Scientist: The target is the ribonuclease P protein component of Thermacetogenium phaeum, possibly one domain of it: MLRKELRLRKNADFKNVYENGRSVAGRYVSIYYIKRGDQKGTRIGIVAGKKVGGAVTRNRVKRVLREILSHYQDLLCEEHDIVVVARKRLLTAEFHKISADVGNILKGCGLLKGM

The starting binder is an antibody Fv: VH: EVQLVQSGAEVKKPGASVKVSCKASGYTFEISFTYWVRQAPGQGLEWIGEIFELEYKINFNEKFKSRATLTVDTSTSTAYLELSSLRSEDTAVYYCARLLRQTYWGQGTLVTVSS VL: DIQMTQSPSSLSASVGDRVTITCKASQNVSKYLAWFQQKPGKAPKGLIRSASVLNSGVPSRFSGSGSGTDFTLTISSLQPEDFATYYCQQYVDDPLTFGQGTKVEIK

A model of the two together, with the target as the first chain:
């Protein structure tokens, strides 16, 4: 599971990623990110909007994404804030396809250590 | 170009409610915050609250929490502020502001509360 | 609550002058500070976000600097259309708060 200390929570931090960061749209997720440059660890936010479904569905989607992101949490470059936004198409996708989409975006953005 | 268009001026009696709308045109974001701010005649700006539209997460200035309701209709890109139990000191121009990669402001809605 | 204090409360300046407005926060707000311009009878307009990032469509004569508790808005060469009231705003913690405003009058 994605560790709690790695979770982005404050609204101000989400706004900073949105205002000043970059974004990449994948098939199942969109990923927003910014380098803070503060020599502190990377933090991850997960968003599932109401277009994804009701509360039960949104919580299930967030759980899937936390599981996927837990595989990357020690591989992420430091000093970033990252927001992963679920797309509605995620609901019908196999876990491995969602995981590949996330991984491809993280790699393509240079967010993974060492490669 | 992003534009925010608010509903027209309102005249209300004490104890009534008012609902102000704020429609965005020209763009739709996956991550969006809507703020509500008011300005009494000859006074500065006062934050009422905000809504994170994708997850319906609402934060209020405590002063308004018992009387204010914030909603959004993402299908029409319209946000709403409802303020109940109006008093004469609620007479102000009510502004919406929306974070759509940067902050955009509506033209304002004058709400006059008088006997 | 985080209090935002602007200085000066008002000023008069000539076209072409360099104008500097300061904003002090009662607590550390990091870089989460915005500047707004408001002309009489008009809605506020966002100028600067994240302390120093110029919003789209804002003239390059406007600039912002600072971090933590001390912030500055600078107009490098004042123009007649810059007559307005300027507000700083912190957005690090609820309630979001504005400075009291600085009125800039052009002689």
């Amino acid at each position: 599971m994605l560790r709690k200390e790695l979770r982005l929570r404050k609204n101000a931090d989400f706004k900073n990623v949105y205002e000043n960061g970059r974004s990449v749209a994948g098939r199942y997720v969109s990923i927003y990110y910014i380098k803070r440059g503060d020599q502190k660890g990377t933090r991850i936010g997960i968003v599932a909007g109401k277009k994804v479904g009701g509360a039960v569905t949104r919580n299930r989607v967030k759980r899937v994404l936390r599981e996927i992101l837990s595989h990357y949490q020690d591989l992420l470059c430091e000093e970033h804030d990252i927001v992963v936004v679920a797309r509605k198409r995620l609901l019908t996708a196999e876990f491995h396809k969602i995981s590949a989409d996330v991984g491809n975006i993280l790699k393509g953005c240079g967010l993974l250590k060492g490669m | 170009e992003v534009q925010l268009v608010q509903s027209g001026a309102e005249v209300k009696k004490p104890g009534a409610s008012v609902k102000v709308s704020c429609k965005a045109s020209g763009y739709t974001f996956e991550i969006s915050f809507t703020y509500w701010v008011r300005q009494a005649p000859g006074q500065g700006l006062e934050w009422i609250g905000e809504i994170f539209e994708l997850e319906y997460k609402i934060n209020f200035n405590e002063k308004f929490k018992s009387r204010a309701t914030l909603t959004v209709d993402t299908s029409t890109s319209t946000a709403y502020l409802e303020l109940s139990s109006l008093r004469s000191e609620d007479t102000a121009v009510y502004y919406c502001a929306r974070l759509l990669r940067q902050t955009y402001w509506g033209q304002g809605t004058l709400v006059t509360v008088s006997s | 609550d985080i209090q935002m204090t602007q200085s000066p409360s008002s000023l008069s300046a000539s076209v072409g002058d360099r104008v500097t407005i300061t904003c002090k926060a009662s607590q550390n707000v990091s870089k989460y500070l915005a500047w707004f311009q408001q002309k009489p009878g008009k809605a506020p307009k966002g100028l600067i976000r994240s302390a120093s990032v110029l919003n789209s469509g804002v003239p390059s004569r406007f600039s912002g600097s600072g971090s933590g508790t001390d912030f500055t808005l600078t107009i490098s060469s004042l123009q007649p259309e810059d007559f307005a009231t300027y507000y700083c705003q912190q957005y690090v913690d609820d309630p979001l708060t504005f400075g009291q405003g600085t009125k800039v009058e052009i002689k």

Where do they meet?

Colleague: Mainly along target residues Lys10 to Gly21, which are largely helical, and Ile46 to Lys50, with Tyr32, Lys62 and Val85 nearby. Binder residues carry HC or LC for heavy or light chain, numbered sequentially along each; unlabelled residues are the target's. All structures and outcomes here are computed predictions about the interface, not measurements.

Scientist: LC Val92 only grazes Lys10 and Ala12. With LC V92N, does the binder hold on any differently?

Colleague: Yes, it is predicted to hold better and becomes the incumbent, the best design so far and the base for further replacements. LC Asn92 hydrogen-bonds to Lys10, which probably prefers an amide neighbour to a hydrocarbon. Elsewhere, HC Arg101 gains a hydrogen bond to the Tyr18 backbone.

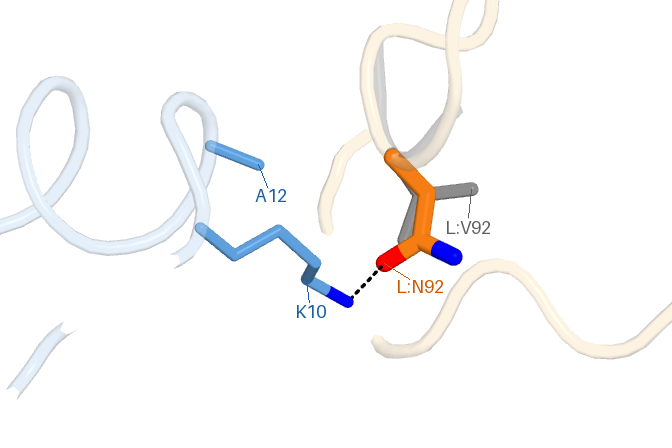
LC V92N beside Lys10 and Ala12, with the old side chain gray, the new one orange and target residues blue. Throughout, dashed lines are the polar contacts of just the one model drawn; the text follows the consensus of the predictions, so the two can differ.

Scientist: HC Phe33 rests against Lys15 and Tyr18, and HC Leu99 against Lys15 and Glu19. HC Glu50 hydrogen-bonds to Asn11 and salt-bridges Lys15, while LC Asp94 has no steady partner. Does HC F33L/E50V/L99F with LC D94E improve binding?

Colleague: No, predicted binding declines sharply, and no reliable pose emerges. Removing the charge partner of Lys15 may contribute, but the four replacements cannot be separated.

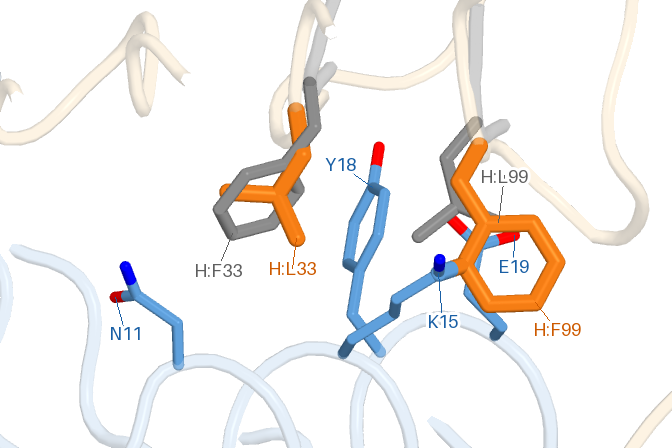
HC L99F/F33L near Asn11, Lys15, Tyr18 and Glu19.

Scientist: HC Glu30 has no stable contact, whereas HC Glu55 touches Val47 and salt-bridges Lys62. LC Tyr32 covers Ala12, Asp13 and Asn16, hydrogen-bonding to Asp13, and LC Asn92 bonds to Lys10. Is HC E30K/E55S with LC Y32L/N92Q an upgrade?

Colleague: No, a large predicted downgrade, with no dependable placement of the binder. Losing several polar pairings while adding positive charge against a basic target is a plausible cause.

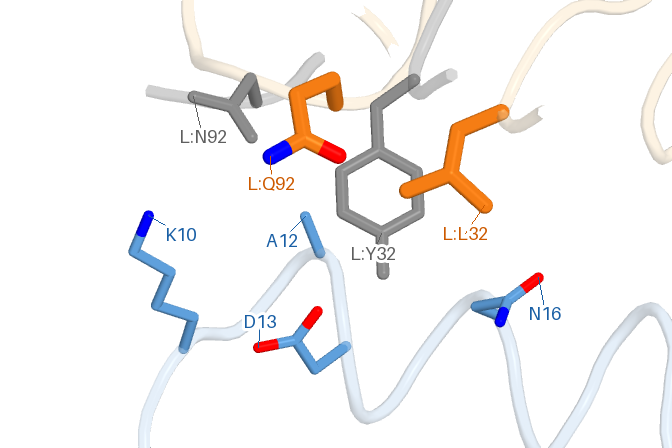
LC Y32L/N92Q near Lys10, Ala12, Asp13 and Asn16.

Scientist: LC Tyr91 brushes Ala12 and Glu19, on the helix that LC Tyr32 covers. Does LC Y32W/Y91N change the hold?

Colleague: Yes, the modelled hold is far weaker and the pose uncertain. Tryptophan is bulkier and lacks the hydroxyl for Asp13, though either replacement could be responsible.

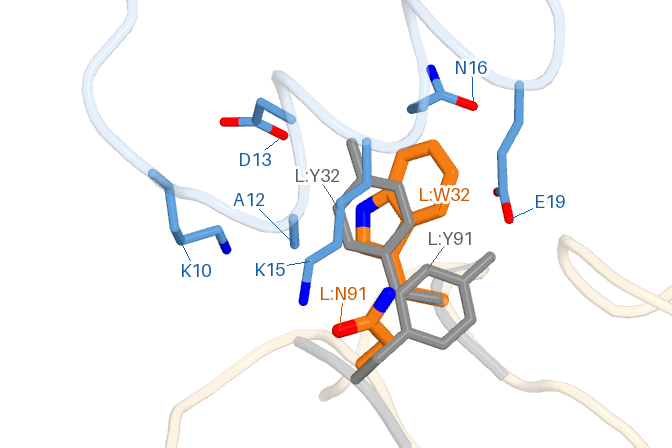
LC Y32W/Y91N laid onto the incumbent's pose, near Ala12, Asp13, Asn16 and Glu19.

Scientist: HC Leu54 lies against Val47 and Gly49 and shares a backbone hydrogen bond with Lys50, while HC Asn59 skims Asn11. Does HC L54H/E55Y/N59T with LC Y32V, which also replaces the partners of Lys62 and Asp13, improve on the incumbent?

Colleague: No, computed binding falls steeply. HC His54 keeps only Val47, HC Thr59 has no steady contact, and LC Val32 scarcely reaches Ala12. HC Tyr55 meets Phe14 and Lys62 and bonds to the Ile46 backbone, but HC Phe33 and HC Phe52 lose packing. The new contacts apparently cannot repay the lost ones.

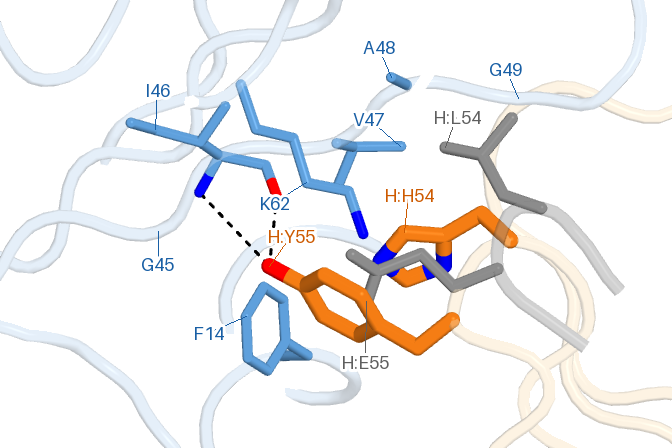
HC E55Y/L54H near Phe14, Ile46, Val47 and Lys62, with the old binder laid onto the new pose.

Scientist: HC Glu55 touches Val47 and pairs with Lys62. Is HC E55Q alone an upgrade?

Colleague: No, a predicted downgrade. HC Gln55 still touches Val47, but the salt bridge goes, as do the HC Leu54 bond to Lys50 and HC Phe52 packing against Val47. Glutamine has nearly the same shape, so the charge probably matters.

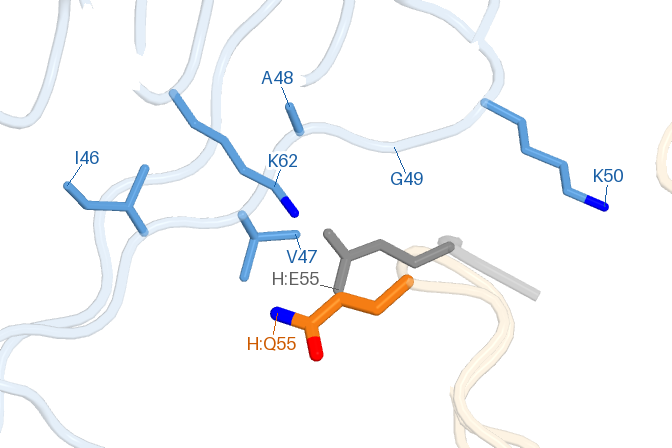
HC E55Q near Val47, Lys50 and Lys62.

Scientist: HC Tyr56 leans on Lys50, and HC Arg101 hydrogen-bonds to the backbone of Tyr18 and Gly21. Does the HC Y56K/R101H mutant hold differently?

Colleague: Yes, it is expected to lose hold. HC Lys56 puts a like charge beside Lys50, and HC His101 only grazes Glu19. Repulsion, the missing backbone bonds or both could explain it.

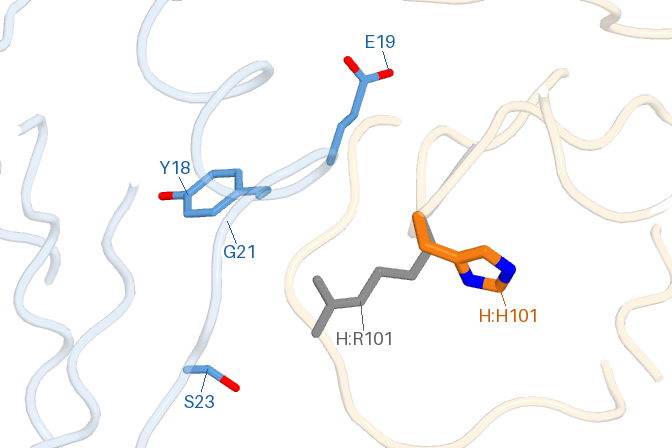
HC R101H near Tyr18, Glu19 and Gly21.

Scientist: HC Phe33 contacts Lys15 and Tyr18, and HC Leu54 contacts Val47, Gly49 and the Lys50 backbone. Does HC F33W/L54I improve binding?

Colleague: Yes, predicted binding improves, and this mutant becomes the incumbent. HC Trp33 keeps both neighbours, adds Phe14 and hydrogen-bonds to Asn11. HC Ile54 preserves the leucine's contacts, and LC Ser50 gains a bond to Asn20. The larger ring with its NH donor seems the likelier contributor, though it is not tested alone.

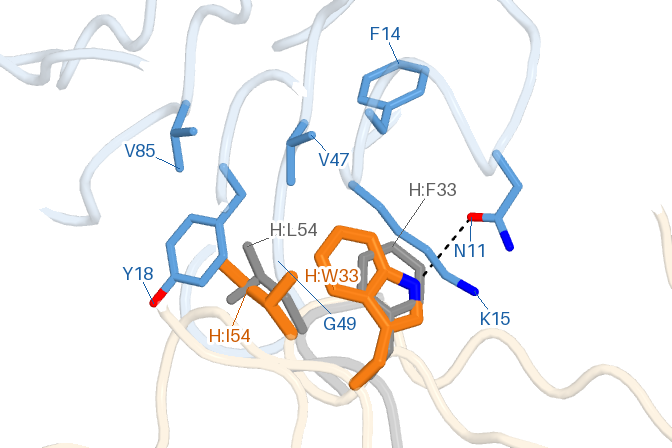
HC L54I/F33W near Asn11, Phe14, Lys15, Tyr18, Val47 and Gly49.

Scientist: HC Phe29 lacks a steady partner, and HC Ile31 meets Tyr18 through packing and a backbone hydrogen bond. HC Tyr56 leans on Lys50, and HC Leu100 brushes Tyr18 and Glu19. Is HC F29S/I31F/Y56G/L100E an upgrade?

Colleague: Yes, a predicted upgrade, and all four carry forward. HC Ser29 and HC Glu100 both hydrogen-bond to Tyr18, with the serine also packing against it. HC Phe31 keeps the Tyr18 contacts and adds the target's Tyr32, while HC Gly56 nearly lets go of Lys50. Surrounding Tyr18 more fully may explain the joint gain.

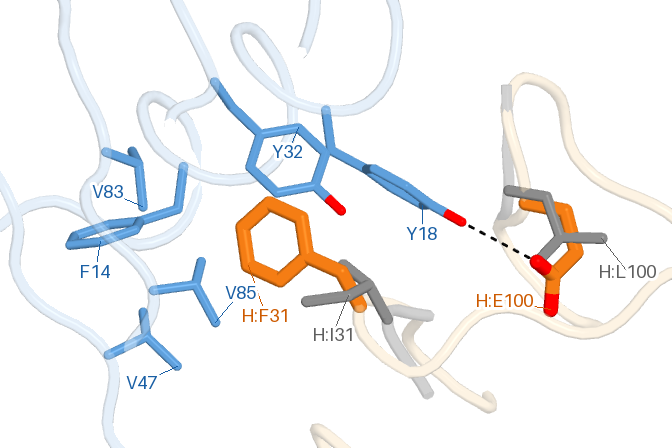
HC I31F/L100E near the target's Phe14, Tyr18 and Tyr32.

Scientist: HC Arg101 still bonds to the backbone of Tyr18 and Gly21. If we swap in HC R101M, does the hold change?

Colleague: Yes, the predicted hold weakens greatly. HC Met101 rests against Tyr18 but cannot donate those hydrogen bonds. As a lone replacement, it suggests that a long side chain is not enough without arginine's charged, hydrogen-bonding tip.

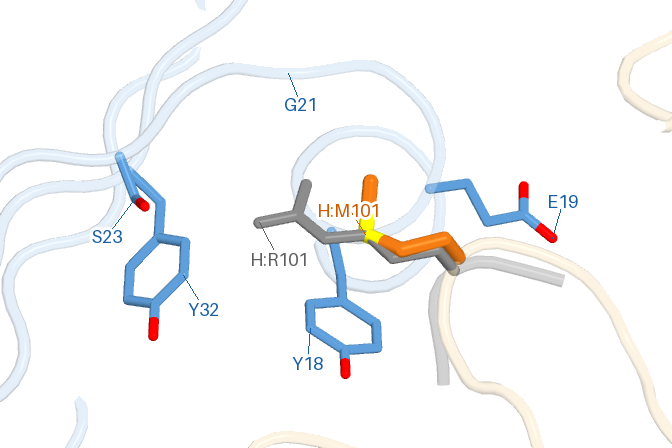
HC R101M near Tyr18, Glu19 and Gly21.

Scientist: HC Leu99 sits against Lys15 and Glu19. Does replacing it and that same arginine, in HC L99Y/R101N, improve binding?

Colleague: No, modelled binding declines sharply. HC Tyr99 keeps both neighbours, but HC Asn101 merely skims Glu19, probably being too short to reach the backbone. HC Tyr35 also loses its contacts with Lys15, and HC Glu100 its bond to Tyr18.

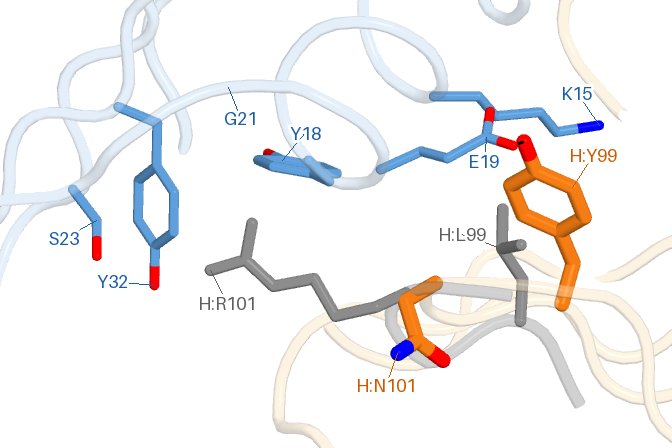
HC L99Y/R101N near Lys15, Tyr18, Glu19 and Gly21.

Scientist: HC Phe31 contacts the target's Tyr18 and Tyr32, and LC Val53 just reaches Asn20. Is HC F31I with LC V53Q an upgrade?

Colleague: No, more of a sidegrade in the prediction, so the incumbent stays. HC Ile31 touches both tyrosines without the backbone bond, and LC Gln53 only brushes Asn20. The HC Glu100 bond to Tyr18 and HC Leu99 packing against Lys15 also lapse. Neither these contacts nor the phenylalanine ring appears essential.

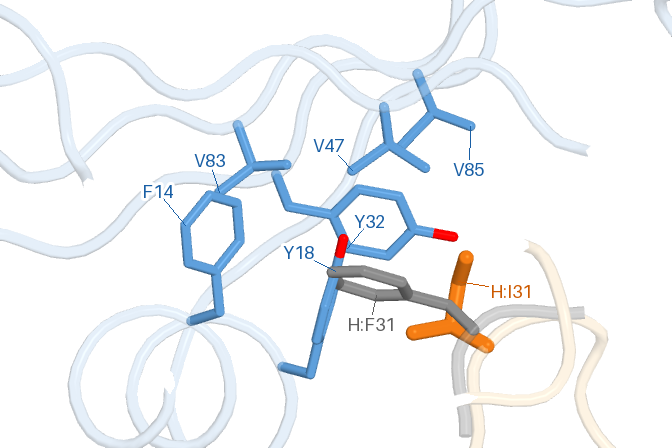
HC F31I near the target's Tyr18, Tyr32 and Val85.

Scientist: HC Ser29 bonds to Tyr18, HC Arg101 to the nearby backbone, and LC Asn92 to Lys10, which LC Asp93 grazes. Does HC S29L/R101N with LC N92F/D93R alter the hold?

Colleague: Yes, it is predicted to hold far worse, with no trustworthy pose. Several hydrogen-bonding groups change at once, and the new arginine may repel Lys10.

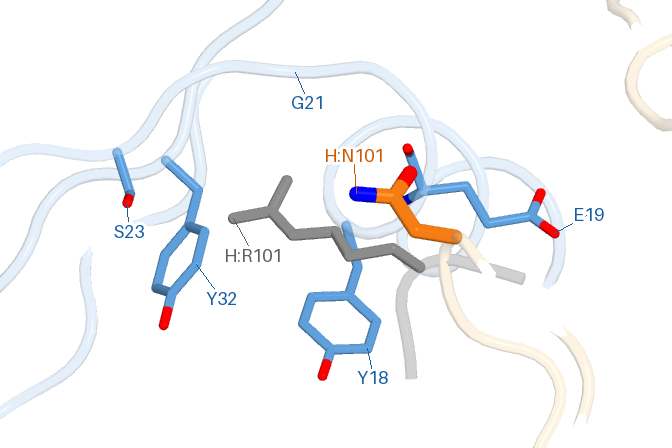
HC R101N laid onto the incumbent's pose, near Tyr18, Glu19 and Gly21.

Scientist: LC Leu96 makes only glancing contact with Lys15. Does LC L96A improve binding?

Colleague: No, computed binding is on a par, and the incumbent stays. LC Ala96 has no steady contact, and HC Tyr35 loses its hydrogen bond to Lys15. The leucine and that bond both seem to contribute little.

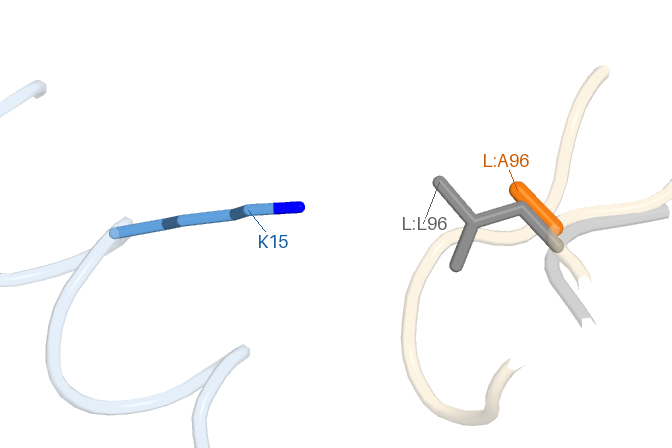
LC L96A beside Lys15.

Scientist: HC Trp33 lies against Phe14, Lys15 and Tyr18, HC Glu50 salt-bridges Lys15, and both bond to Asn11. Is HC W33S/E50Q an upgrade?

Colleague: No, a large predicted downgrade, and the binder cannot be placed with confidence. Removing both the broad ring and the charge probably leaves the helix poorly held, though their shares are unknown.

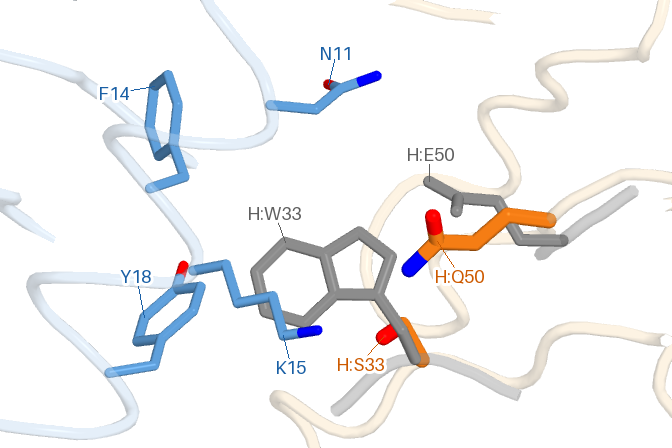
HC W33S/E50Q near Asn11, Phe14, Lys15 and Tyr18.

Scientist: HC Phe31 meets the two target tyrosines, and HC Phe52 now has no steady partner. HC Leu99 touches Lys15 and Glu19, and LC Ser50 bonds to Asn20. Does HC F31L/F52L/L99P with LC S50D hold any differently?

Colleague: Yes, the modelled hold is far weaker. HC Leu31 adds Val85 but loses the backbone bond, HC Leu52 stays disengaged, and LC Asp50 keeps the Asn20 bond. HC Pro99 only skims Glu19, and HC Trp33 loses Asn11, Phe14 and Tyr18. Proline may distort its loop, or the smaller side chains may leave the tryptophan unsupported.

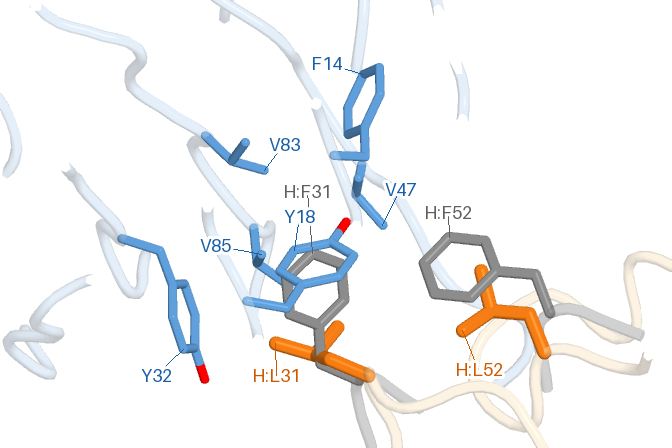
HC F31L/F52L near the target's Phe14, Tyr18, Tyr32 and Val85.

Scientist: Which design is best overall?

Colleague: The incumbent carrying HC F29S/I31F/F33W/L54I/Y56G/L100E and LC V92N. It is predicted to bind far better than the start, with a confidently modelled interface: VH: EVQLVQSGAEVKKPGASVKVSCKASGYTSEFSWTYWVRQAPGQGLEWIGEIFEIEGKINFNEKFKSRATLTVDTSTSTAYLELSSLRSEDTAVYYCARLERQTYWGQGTLVTVSS VL: DIQMTQSPSSLSASVGDRVTITCKASQNVSKYLAWFQQKPGKAPKGLIRSASVLNSGVPSRFSGSGSGTDFTLTISSLQPEDFATYYCQQYNDDPLTFGQGTKVEIK

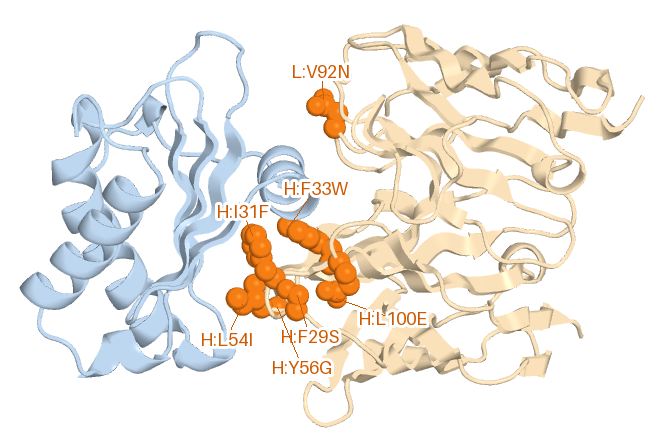
The final complex, with the target pale blue, the binder pale orange and side chains that differ from the start as orange spheres.

Scientist: What does this target want from a binder?

Colleague: The predictions favor arginine at HC 101 for the backbone of Tyr18 and Gly21, glutamate at HC 55 for Lys62, and asparagine at LC 92 for Lys10. Single replacements support all three.

Combined replacements point, less certainly, to tryptophan at HC 33 against the helix, glutamate at HC 50 for Lys15, and tyrosine at LC 32 over Asp13. They also favor hydrophobic side chains at HC 31, HC 54 and HC 99, with polar partners for Tyr18 at HC 29 and perhaps HC 100.

The predictions argue against neutralizing the acids that meet lysines, putting positive charge beside Lys10 or Lys50, shrinking the rings that cover the helix, and trading the arginine's hydrogen bonds for packing alone.